Tuning a nanobody against the ATPase of a tungstate ABC transporter

The chemical problem at this site is that greasy side chains sit right among charged and polar ones, across helices and adjoining loops. A binder has to cover the former without burying the latter unpaired. The target is the ATPase component of a tungstate ABC transporter from Bacillota, and the binder is a 113-residue nanobody. All structures and binding effects here are computed, not measured, and may be mistaken.

Target sequence: MKIEVVNAVKEYAGRKVLDIEHMVFKEGSIYGILGLNGSGKSTLLQSIAGFNKLNEGEIIYDGKDFNKVKDKISMMTQRPLLFNCSAGENIIMGLKFRKTPRKTVDARFEKYIKYFNINEILNKNGKRLSGGETQKVALFRTVILESDVIILDEPTASMDIESTLASETLIKDIMEDKRTVIFVTHDFYQAERIADYVIFMDKGKIIEQGETDNIFNNPKNAKVKMMLNK

Starting nanobody: QVQLVESGGGLVQPGRSLRLSCAASGYEGRFLYMAWYRQAPGKQRELVASIASNGSTYYADSVKGRFTISRDNGKNTVYLQMNSLKPEDTAVYYCNVGFGKYWGQGTQVTVSS

This is the structural model for those sequences.
């Protein structure tokens, strides 16, 4: 699914937190969104996911508005909340709400569980998981929906290195010609490893964007050079 | 109506083996996750071993290398092979399926001289 952001302004208490003239997320691609805290990264993801409304401008999804495509978009928020039920139930709950055929639920669970080392926790209450365990369950729950747009706000935060690398492999392995993955990370090496394109944000604006290797090898913006230590 | 039937418990000497089984009926399709728990007198129920539908397993540290969980392909039956049994393994063993939803009645395992 192609996503276009056009003249987007988002304000809170009279302050602009997004001010974006134009950007495009190509279908079949992984986009990494980078920048310092307070740069508007999470607000942008929430706007694309339909969790807030822009003050000005629009977001266009394959030439359509959000209401036409909302069932094809899934988001993992920065601090995911699990329901008061088992971790296993949390993972499949969205598929149950959609009345997904049981054979499909089973096949998807079997397909994705290999990326997670969570058999010990599947019966544990989702409210009693560690931060890393919560992130694993939330990522699994998001990916198992197999949406056309998958939005991930710091999906590997609180994970150990082994789980982080397994999650990165999952993100690459779920790619299809029509799927768009957009993720926020503070780990520039993670974006370098898995993103096709990177977008650097500062103060609600895009300050540099392009193909990952081009930007990481030859950043143009002075602030991006500083963040990449170039 | 889902029903779970455990079998294979009993009284054995230390160092011997038992094989537990649990057959689930009244459920269409496969359970995604099947587990064995145990409860010793006066203690809380604890996870012993589990197996997901893709064959991946987990074992509690107290049983690693001694116990093996398995499941029958195409059936909702889970097994626990318990080797090198110790007195500390004495408990009621329960099977669980459906992410904590369905529990068996339990089978007694007693390891004693």
């Amino acid at each position: 699914m192609k996503i276009e952001v056009v003249n987007a302004v988002k304000e809170y208490a009279g302050r602009k937190v997004l001010d974006i003239e134009h950007m495009v997320f190509k279908e079949g691609s992984i986009y990494g969104i980078l920048g310092l805290n307070g740069s508007g990264k999470s607000t942008l993801l929430q706007s694309i996911a339909g969790f807030n409304k822009l003050n000005e401008g629009e977001i266009i999804y394959d030439g359509k508005d959000f209401n036409k495509v909302k069932d094809k978009i899934s988001m993992m928020t920065q601090r995911p909340l699990l329901f008061n039920c088992s971790a296993g139930e949390n993972i499949i709950m969205g598929l149950k709400f959609r009345k997904t055929p049981r054979k499909t639920v089973d096949a998807r669970f079997e397909k994705y569980i290999k990326y997670f080392n969570i058999n010990e926790i599947l019966n544990k209450n989702g409210k009693r998981l560690s931060g890393g365990e919560t992130q694993k369950v939330a990522l699994f729950r998001t990916v198992i929906l197999e949406s056309d747009v998958i939005i991930l706000d710091e999906p590997t935060a609180s994970m150990d290195i082994e789980s982080t690398l397994a999650s990165e492999t999952l993100i690459k392995d779920i790619m299809e010609d029509k799927r768009t993955v957009i993720f926020v990370t503070h780990d520039f090496y993670q974006a370098e490893r898995i993103a096709d394109y990177v977008i650097f944000m500062d103060k609600g604006k895009i300050i540099e964007q392009g193909e990952t290797d081009n930007i990481f090898n030859n950043p143009k913006n002075a602030k991006v050079k500083m963040m990449l230590n170039k | 109506q889902v029903q779970l039937v455990e079998s294979g418990g009993g009284l054995v000497q230390p160092g011997r083996s038992l094989r537990l089984s649990c057959a689930a009926s009244g459920y269409e399709g496969r359970f995604l996750y099947m587990a064995w728990y145990r409860q010793a007198p006066g203690k809380q129920r604890e996870l012993v071993a589990s197996i997901a539908s893709n064959g991946s397993t987990y074992y509690a540290d107290s049983v690693k290398g001694r116990f093996t969980i398995s499941r029958d392909n195409g059936k909702n039956t889970v097994y626990l092979q318990m080797n090198s049994l110790k007195p500390e393994d004495t408990a009621v063993y329960y099977c669980n399926v459906g992410f904590g939803k369905y529990w068996g009645q339990g089978t007694q395992v007693t390891v004693s001289s």

Numbering is sequential along each chain, with no antibody scheme. Residues belong to the nanobody unless marked as the target's. Each mutant is made from and compared with the best design so far, called the reference.

Mutant 1. Glu28 to Asp in CDR1, with Ala52 to Leu in CDR2, gives higher predicted affinity. Residue 28 hydrogen bonds to target Arg102 through its backbone either way. Ala52 only grazes target Ile113 and Asn119, whereas Leu lies against target Phe109 and Glu110. Meanwhile, Arg30 moves its salt bridge from target Glu110 to Asp106, and Tyr33 lets go of target Asn119. Better hydrophobic cover from Leu is a plausible cause, though not an isolated one. Both mutations enter the reference.

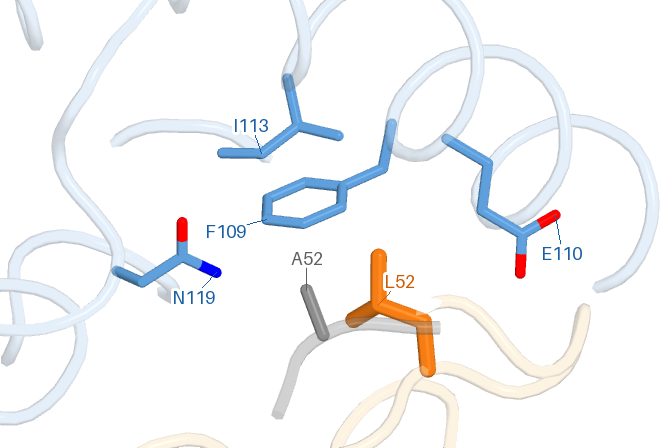
Ala52 to Leu beside target Phe109, Glu110, Ile113 and Asn119, with the old side chain gray, the new one orange and target residues blue. Throughout, dashed lines are the polar contacts of just the one model drawn; the text counts only contacts that most of the models share.

Mutant 2. Asp28 goes back to Glu, Ser56 to Asp in CDR2, and Asn96 to Ser and Lys101 to Arg in CDR3. The mutant outperforms in silico. Residues 28 and 96 keep their hydrogen bonds to target Arg102 and Asn123, respectively, and residue 56 has no stable contact before or after. Lys101 hardly reaches target Glu89, but Arg forms a salt bridge with it. A guanidinium suits a carboxylate well, which may explain the gain, although all four mutations are carried forward together.

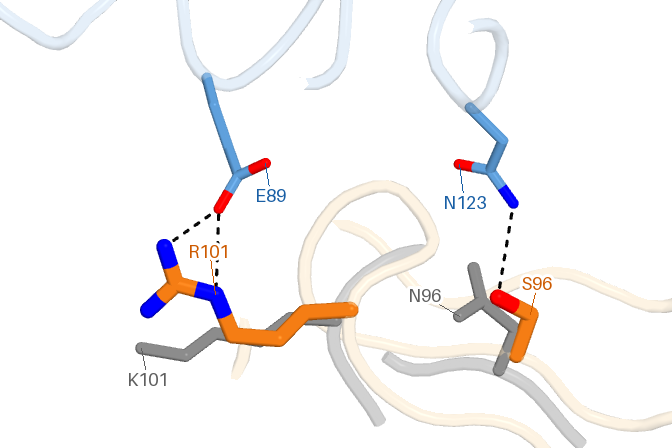
Asn96 to Ser and Lys101 to Arg, with target Asn123 and Glu89.

Mutant 3. Combining Tyr27 to Trp and Gly29 to Val in CDR1 with Leu52 to Ser and Gly100 to Gln in CDR3 makes predicted affinity far lower. No reliable binding mode emerges. In the reference, Leu52 covers target Phe109 and the Gly100 backbone bonds to target Asn123, so either could be disturbed, but the blame cannot be divided here.

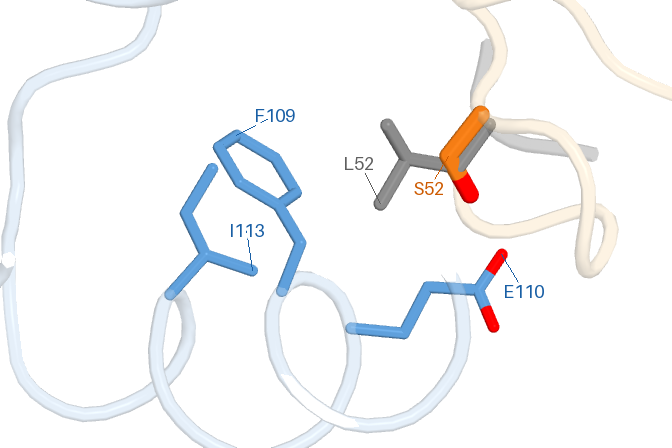
Leu52 to Ser, laid onto the reference pose, near target Phe109, Glu110 and Ile113.

Mutant 4. Tyr33 to Asn, in CDR1, underperforms in silico. The ring rests on target Leu122, while Asn instead hydrogen bonds to target Asn123, and Ser96 loses its own bond to that residue. The mutant seems to give up hydrophobic contact merely to exchange one polar partner for another.

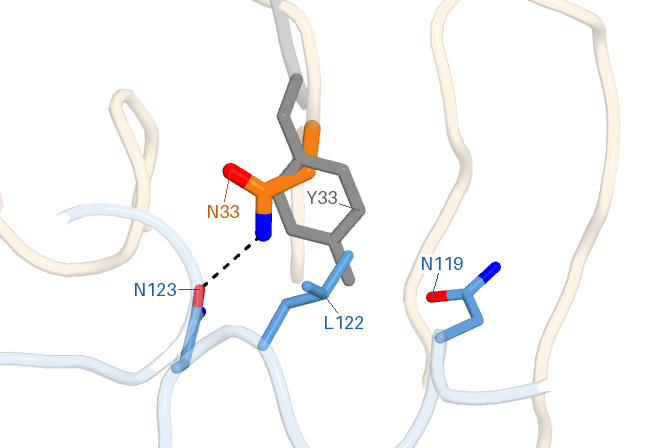
Tyr33 to Asn, with target Asn119, Leu122 and Asn123.

Mutant 5. With Leu32 to Phe in CDR1, predicted affinity is about unchanged. Both side chains fit against target Asp106, Phe109 and Glu110, although Ser53 loses a hydrogen bond to that glutamate. There appears to be room for a ring but no net reward, and Leu stays.

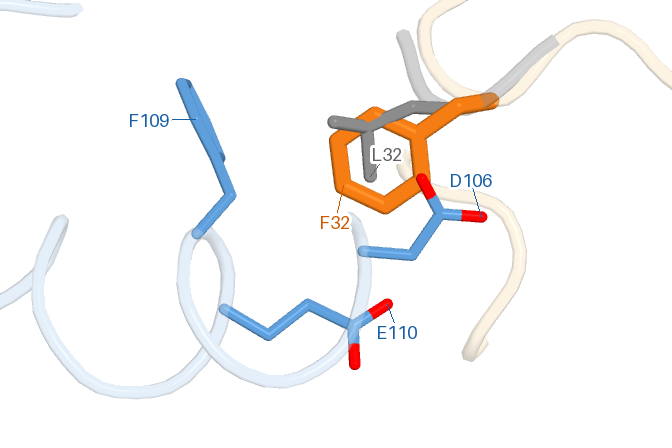
Leu32 to Phe against target Asp106, Phe109 and Glu110.

Mutant 6. Gly98 to Tyr, in CDR3, yields higher predicted affinity. Gly only brushes target Glu89, and Tyr extends this to light contact with target Ile92 and Lys96. The Ser53 backbone also gains a hydrogen bond to target Glu110. Such faint contacts do not fully explain the result, and replacing a flexible glycine may also steady the loop. This becomes the reference.

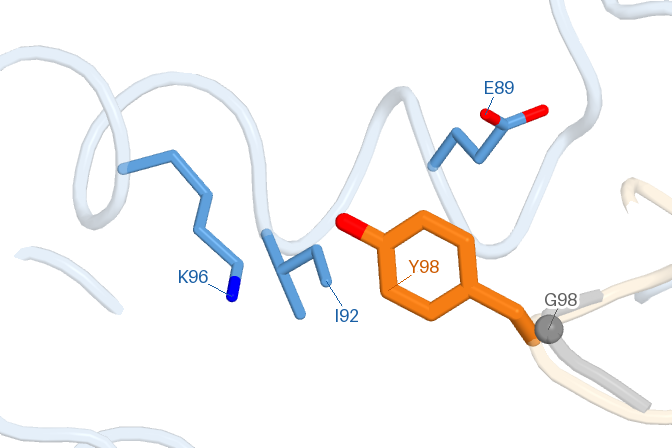
Gly98 to Tyr near target Glu89, Ile92 and Lys96.

Mutant 7. Ser50 to Tyr in CDR2 comes with Tyr98 to His, Phe99 to Tyr and Gly100 to Phe in CDR3. The result underperforms badly in silico and cannot be placed reliably on the target. In the reference, Phe99 nestles against target Gly88, Phe109 and Leu122, with its backbone bonded to target Ser86. A hydroxyl in that nonpolar spot could be costly, as could the new rings at 50 and 100.

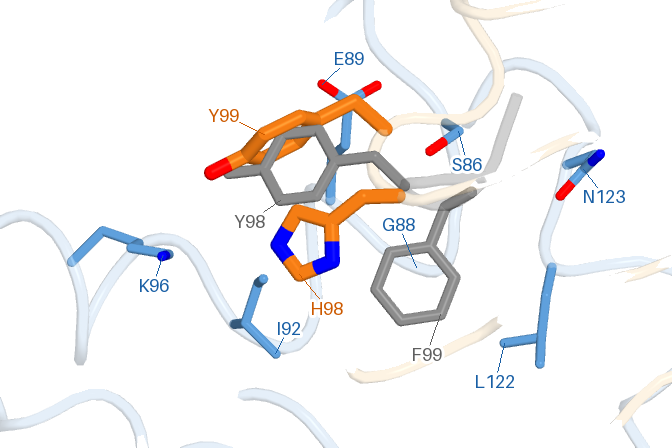
Phe99 to Tyr and Tyr98 to His, laid onto the reference pose, with target Ser86, Gly88, Glu89, Ile92, Lys96, Leu122 and Asn123.

Mutant 8. Gly29 to Ser performs about the same in silico. Gly is only marginally in touch with target Arg102, while Ser leans on it and forms a hydrogen bond. However, the Glu28 backbone loses its bond to the same arginine, so the two effects probably cancel. The reference keeps Gly.

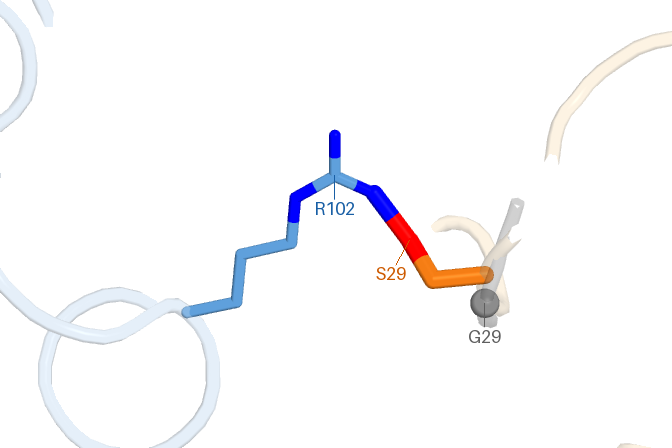
Gly29 to Ser beside target Arg102.

Mutant 9. For Glu28 to Asp, Tyr33 to Phe, Met34 to Ala and Ser96 to Asn together, predicted affinity is much lower. The mutated positions show little loss: 28 and 96 keep their hydrogen bonds, and Phe33 touches target Asn123 as well as Leu122. But Leu52 slides from target Phe109 and Glu110 toward Ile113 and Asn119. Met34 has no lasting target contact, so shrinking it might act indirectly, by loosening the support under CDR1.

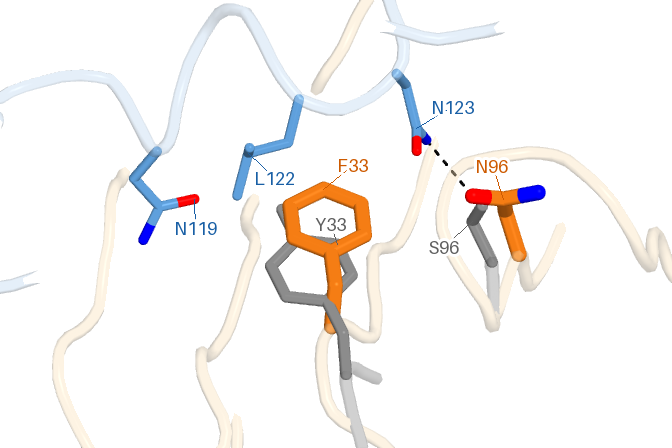
Tyr33 to Phe and Ser96 to Asn, with target Asn119, Leu122 and Asn123.

Mutant 10. Gly29 to His, Ser50 to Gln, Leu52 to His and Tyr98 to Lys jointly underperform by a wide margin in silico. The binding mode is too uncertain to read new contacts from. His52 puts a polar ring where Leu covers target Phe109, and Lys98 could bring like charge near target Lys96, but both explanations are conjecture.

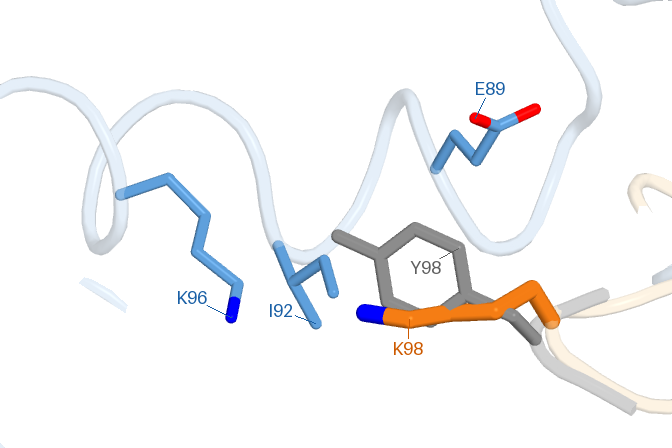
Tyr98 to Lys, laid onto the reference pose, near target Glu89, Ile92 and Lys96.

Mutant 11. After Tyr58 to Ile in CDR2, predicted affinity is far lower. Tyr lies along target Asn119 and Glu120 and hydrogen bonds to the glutamate. Ile retains only the contact with Asn119, and the Ser53 backbone bond to target Glu110 also disappears. This polar patch seems to need the reach and hydroxyl of tyrosine, which a short branched hydrocarbon cannot supply.

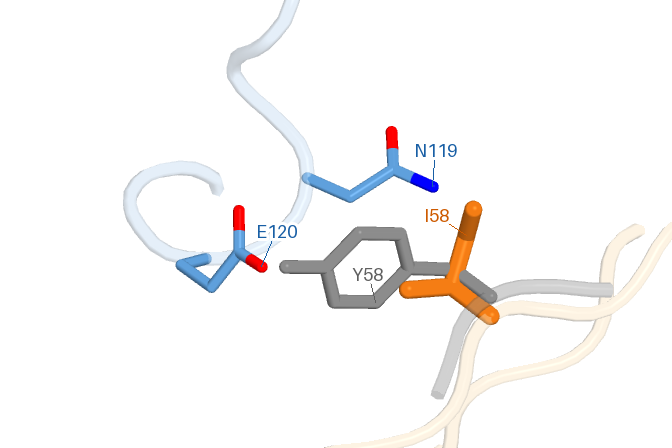
Tyr58 to Ile, with target Asn119 and Glu120.

Mutant 12. Glu28 to Leu plus Leu32 to Thr underperforms in silico. The backbone bond from residue 28 to target Arg102 survives. Thr32 still touches target Asp106 and Phe109 and adds a hydrogen bond to the aspartate, but it no longer reaches target Glu110. Ser53 likewise gains a bond to Asp106 and loses its backbone bond to Glu110. The new bonds may not repay the lost cover, though removing negative charge near the arginine could also matter.

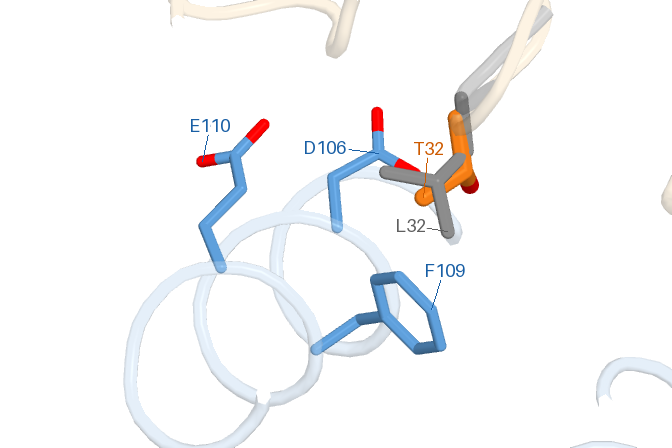
Leu32 to Thr against target Asp106, Phe109 and Glu110.

Mutant 13. Tyr33 to Gly leaves predicted affinity much lower. With no side chain, residue 33 loses target Leu122 and the nanobody shifts. Leu52 now contacts that leucine, while Glu28, Leu32 and framework Tyr37 lose contacts with target Arg102, Glu110 and Asn123, respectively. The ring apparently helps set the position of the whole binding face.

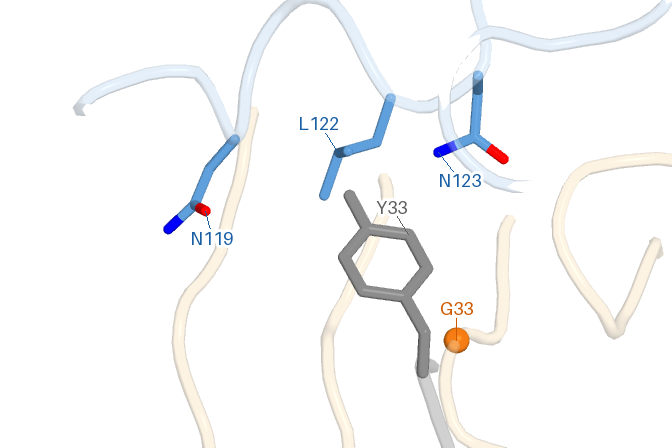
Tyr33 to Gly, with target Asn119, Leu122 and Asn123.

Mutant 14. Tyr27 to Arg, Asn54 to Gly in CDR2, Tyr98 to Trp and Gly100 to Ala together underperform heavily in silico. Trp98 sits more firmly on target Ile92 and Lys96, and Ala100 keeps the backbone bond to target Asn123 while adding contact. Against that, Arg27 abandons target Arg102, perhaps through charge repulsion, and Gly54 keeps only its backbone bond to target Glu110. Ser96 and Phe99 also lose their hydrogen bonds. The losses seem to outweigh the closer local fit.

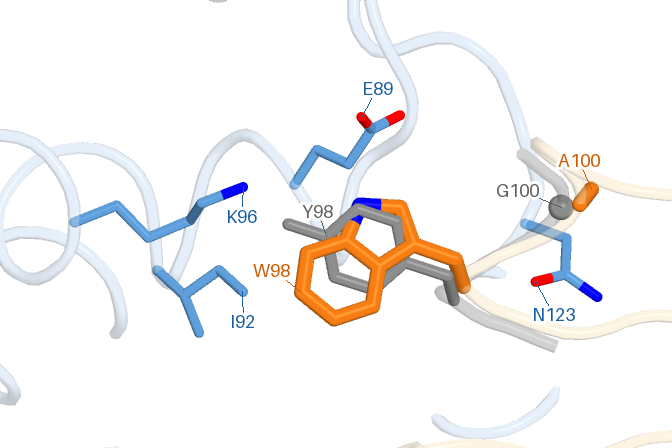
Tyr98 to Trp and Gly100 to Ala, with target Glu89, Ile92, Lys96 and Asn123.

Mutant 15. Predicted affinity for Tyr33 to Trp is lower. The indole keeps target Leu122 and also reaches target Asn123, but Tyr37 loses its close fit against that asparagine, and Leu32 and Leu52 both come away from target Glu110. The larger ring probably gains its contact at its neighbors' expense.

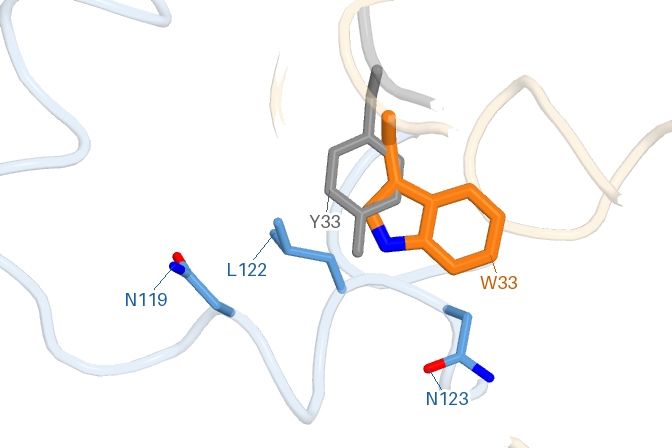
Tyr33 to Trp, with target Asn119, Leu122 and Asn123.

Mutant 16. The pair Leu32 to Val and Leu52 to Ile strongly underperforms in silico. Val32 holds target Asp106 and Phe109 but falls short of Glu110, and Ile52 leaves target Phe109 and Glu110 for Ile113. The backbones of Ser53 and Asn54 also lose their bonds to the glutamate. Both replacements are hydrophobic but branch at the beta carbon, which suggests that shape matters here as well as greasiness.

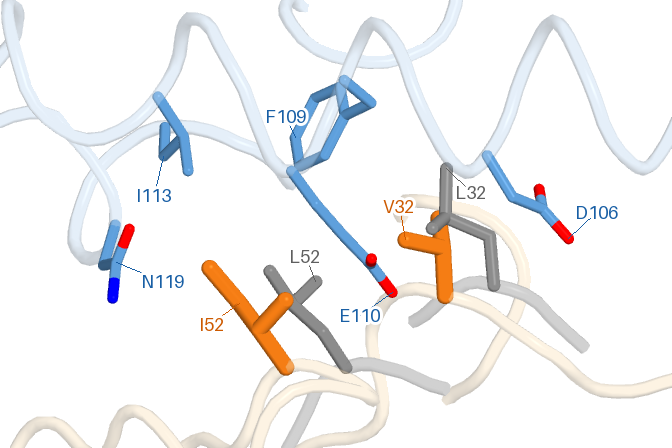
Leu32 to Val and Leu52 to Ile, with target Asp106, Phe109, Glu110, Ile113 and Asn119.

Mutant 17. With Gly100 to Gln alone, predicted affinity is far lower. The Gly backbone bonds to target Asn123, whereas the mutant has no dependable binding mode. Since the Ala-containing mutant 14 keeps that bond, limited room is a reasonable inference. This mutation could by itself account for the result of mutant 3.

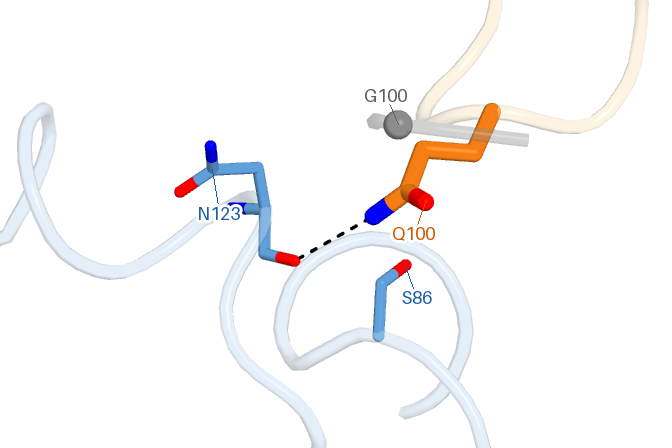
Gly100 to Gln, laid onto the reference pose, near target Ser86 and Asn123.

The best design overall is mutant 6, with a confidently modelled interface and far higher predicted affinity than the start. It carries Ala52 to Leu, Ser56 to Asp, Asn96 to Ser, Gly98 to Tyr and Lys101 to Arg.

Final nanobody: QVQLVESGGGLVQPGRSLRLSCAASGYEGRFLYMAWYRQAPGKQRELVASILSNGDTYYADSVKGRFTISRDNGKNTVYLQMNSLKPEDTAVYYCSVYFGRYWGQGTQVTVSS

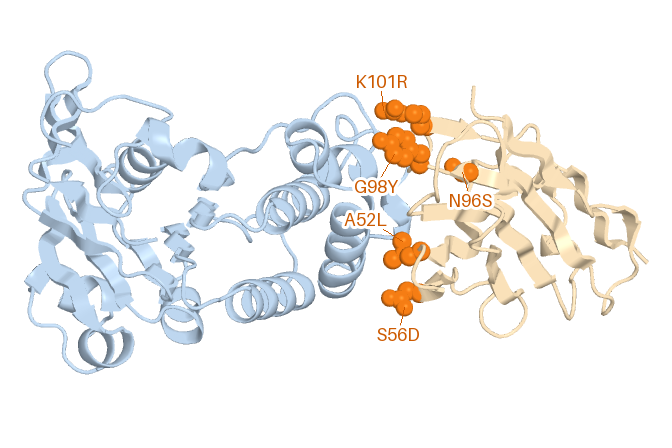
The final complex, with the target pale blue, the nanobody pale orange and the side chains that differ from the start as orange spheres.

For this target, the predictions favor hydrophobic cover of its Phe109 and Leu122, supplied by Leu or Phe at 32, Tyr33, Leu52 and Phe99. Around that center they favor matched polar partners: Tyr58 for target Glu120, Arg101 for target Glu89, Ser53 and Asn54 for target Glu110, and Tyr37, Ser96 and the Gly100 backbone for target Asn123. Tyr27 and the Glu28 backbone hold target Arg102, and Tyr is preferred to Gly at 98 despite its light contact.

The predictions argue against making residue 33 smaller or larger, replacing Tyr58 with Ile, or putting a long side chain at 100. On the weaker evidence of combined mutations, they also disfavor polar or beta-branched residues at 32 and 52. A new hydrogen bond or contact shows little modelled benefit here when it displaces an existing one.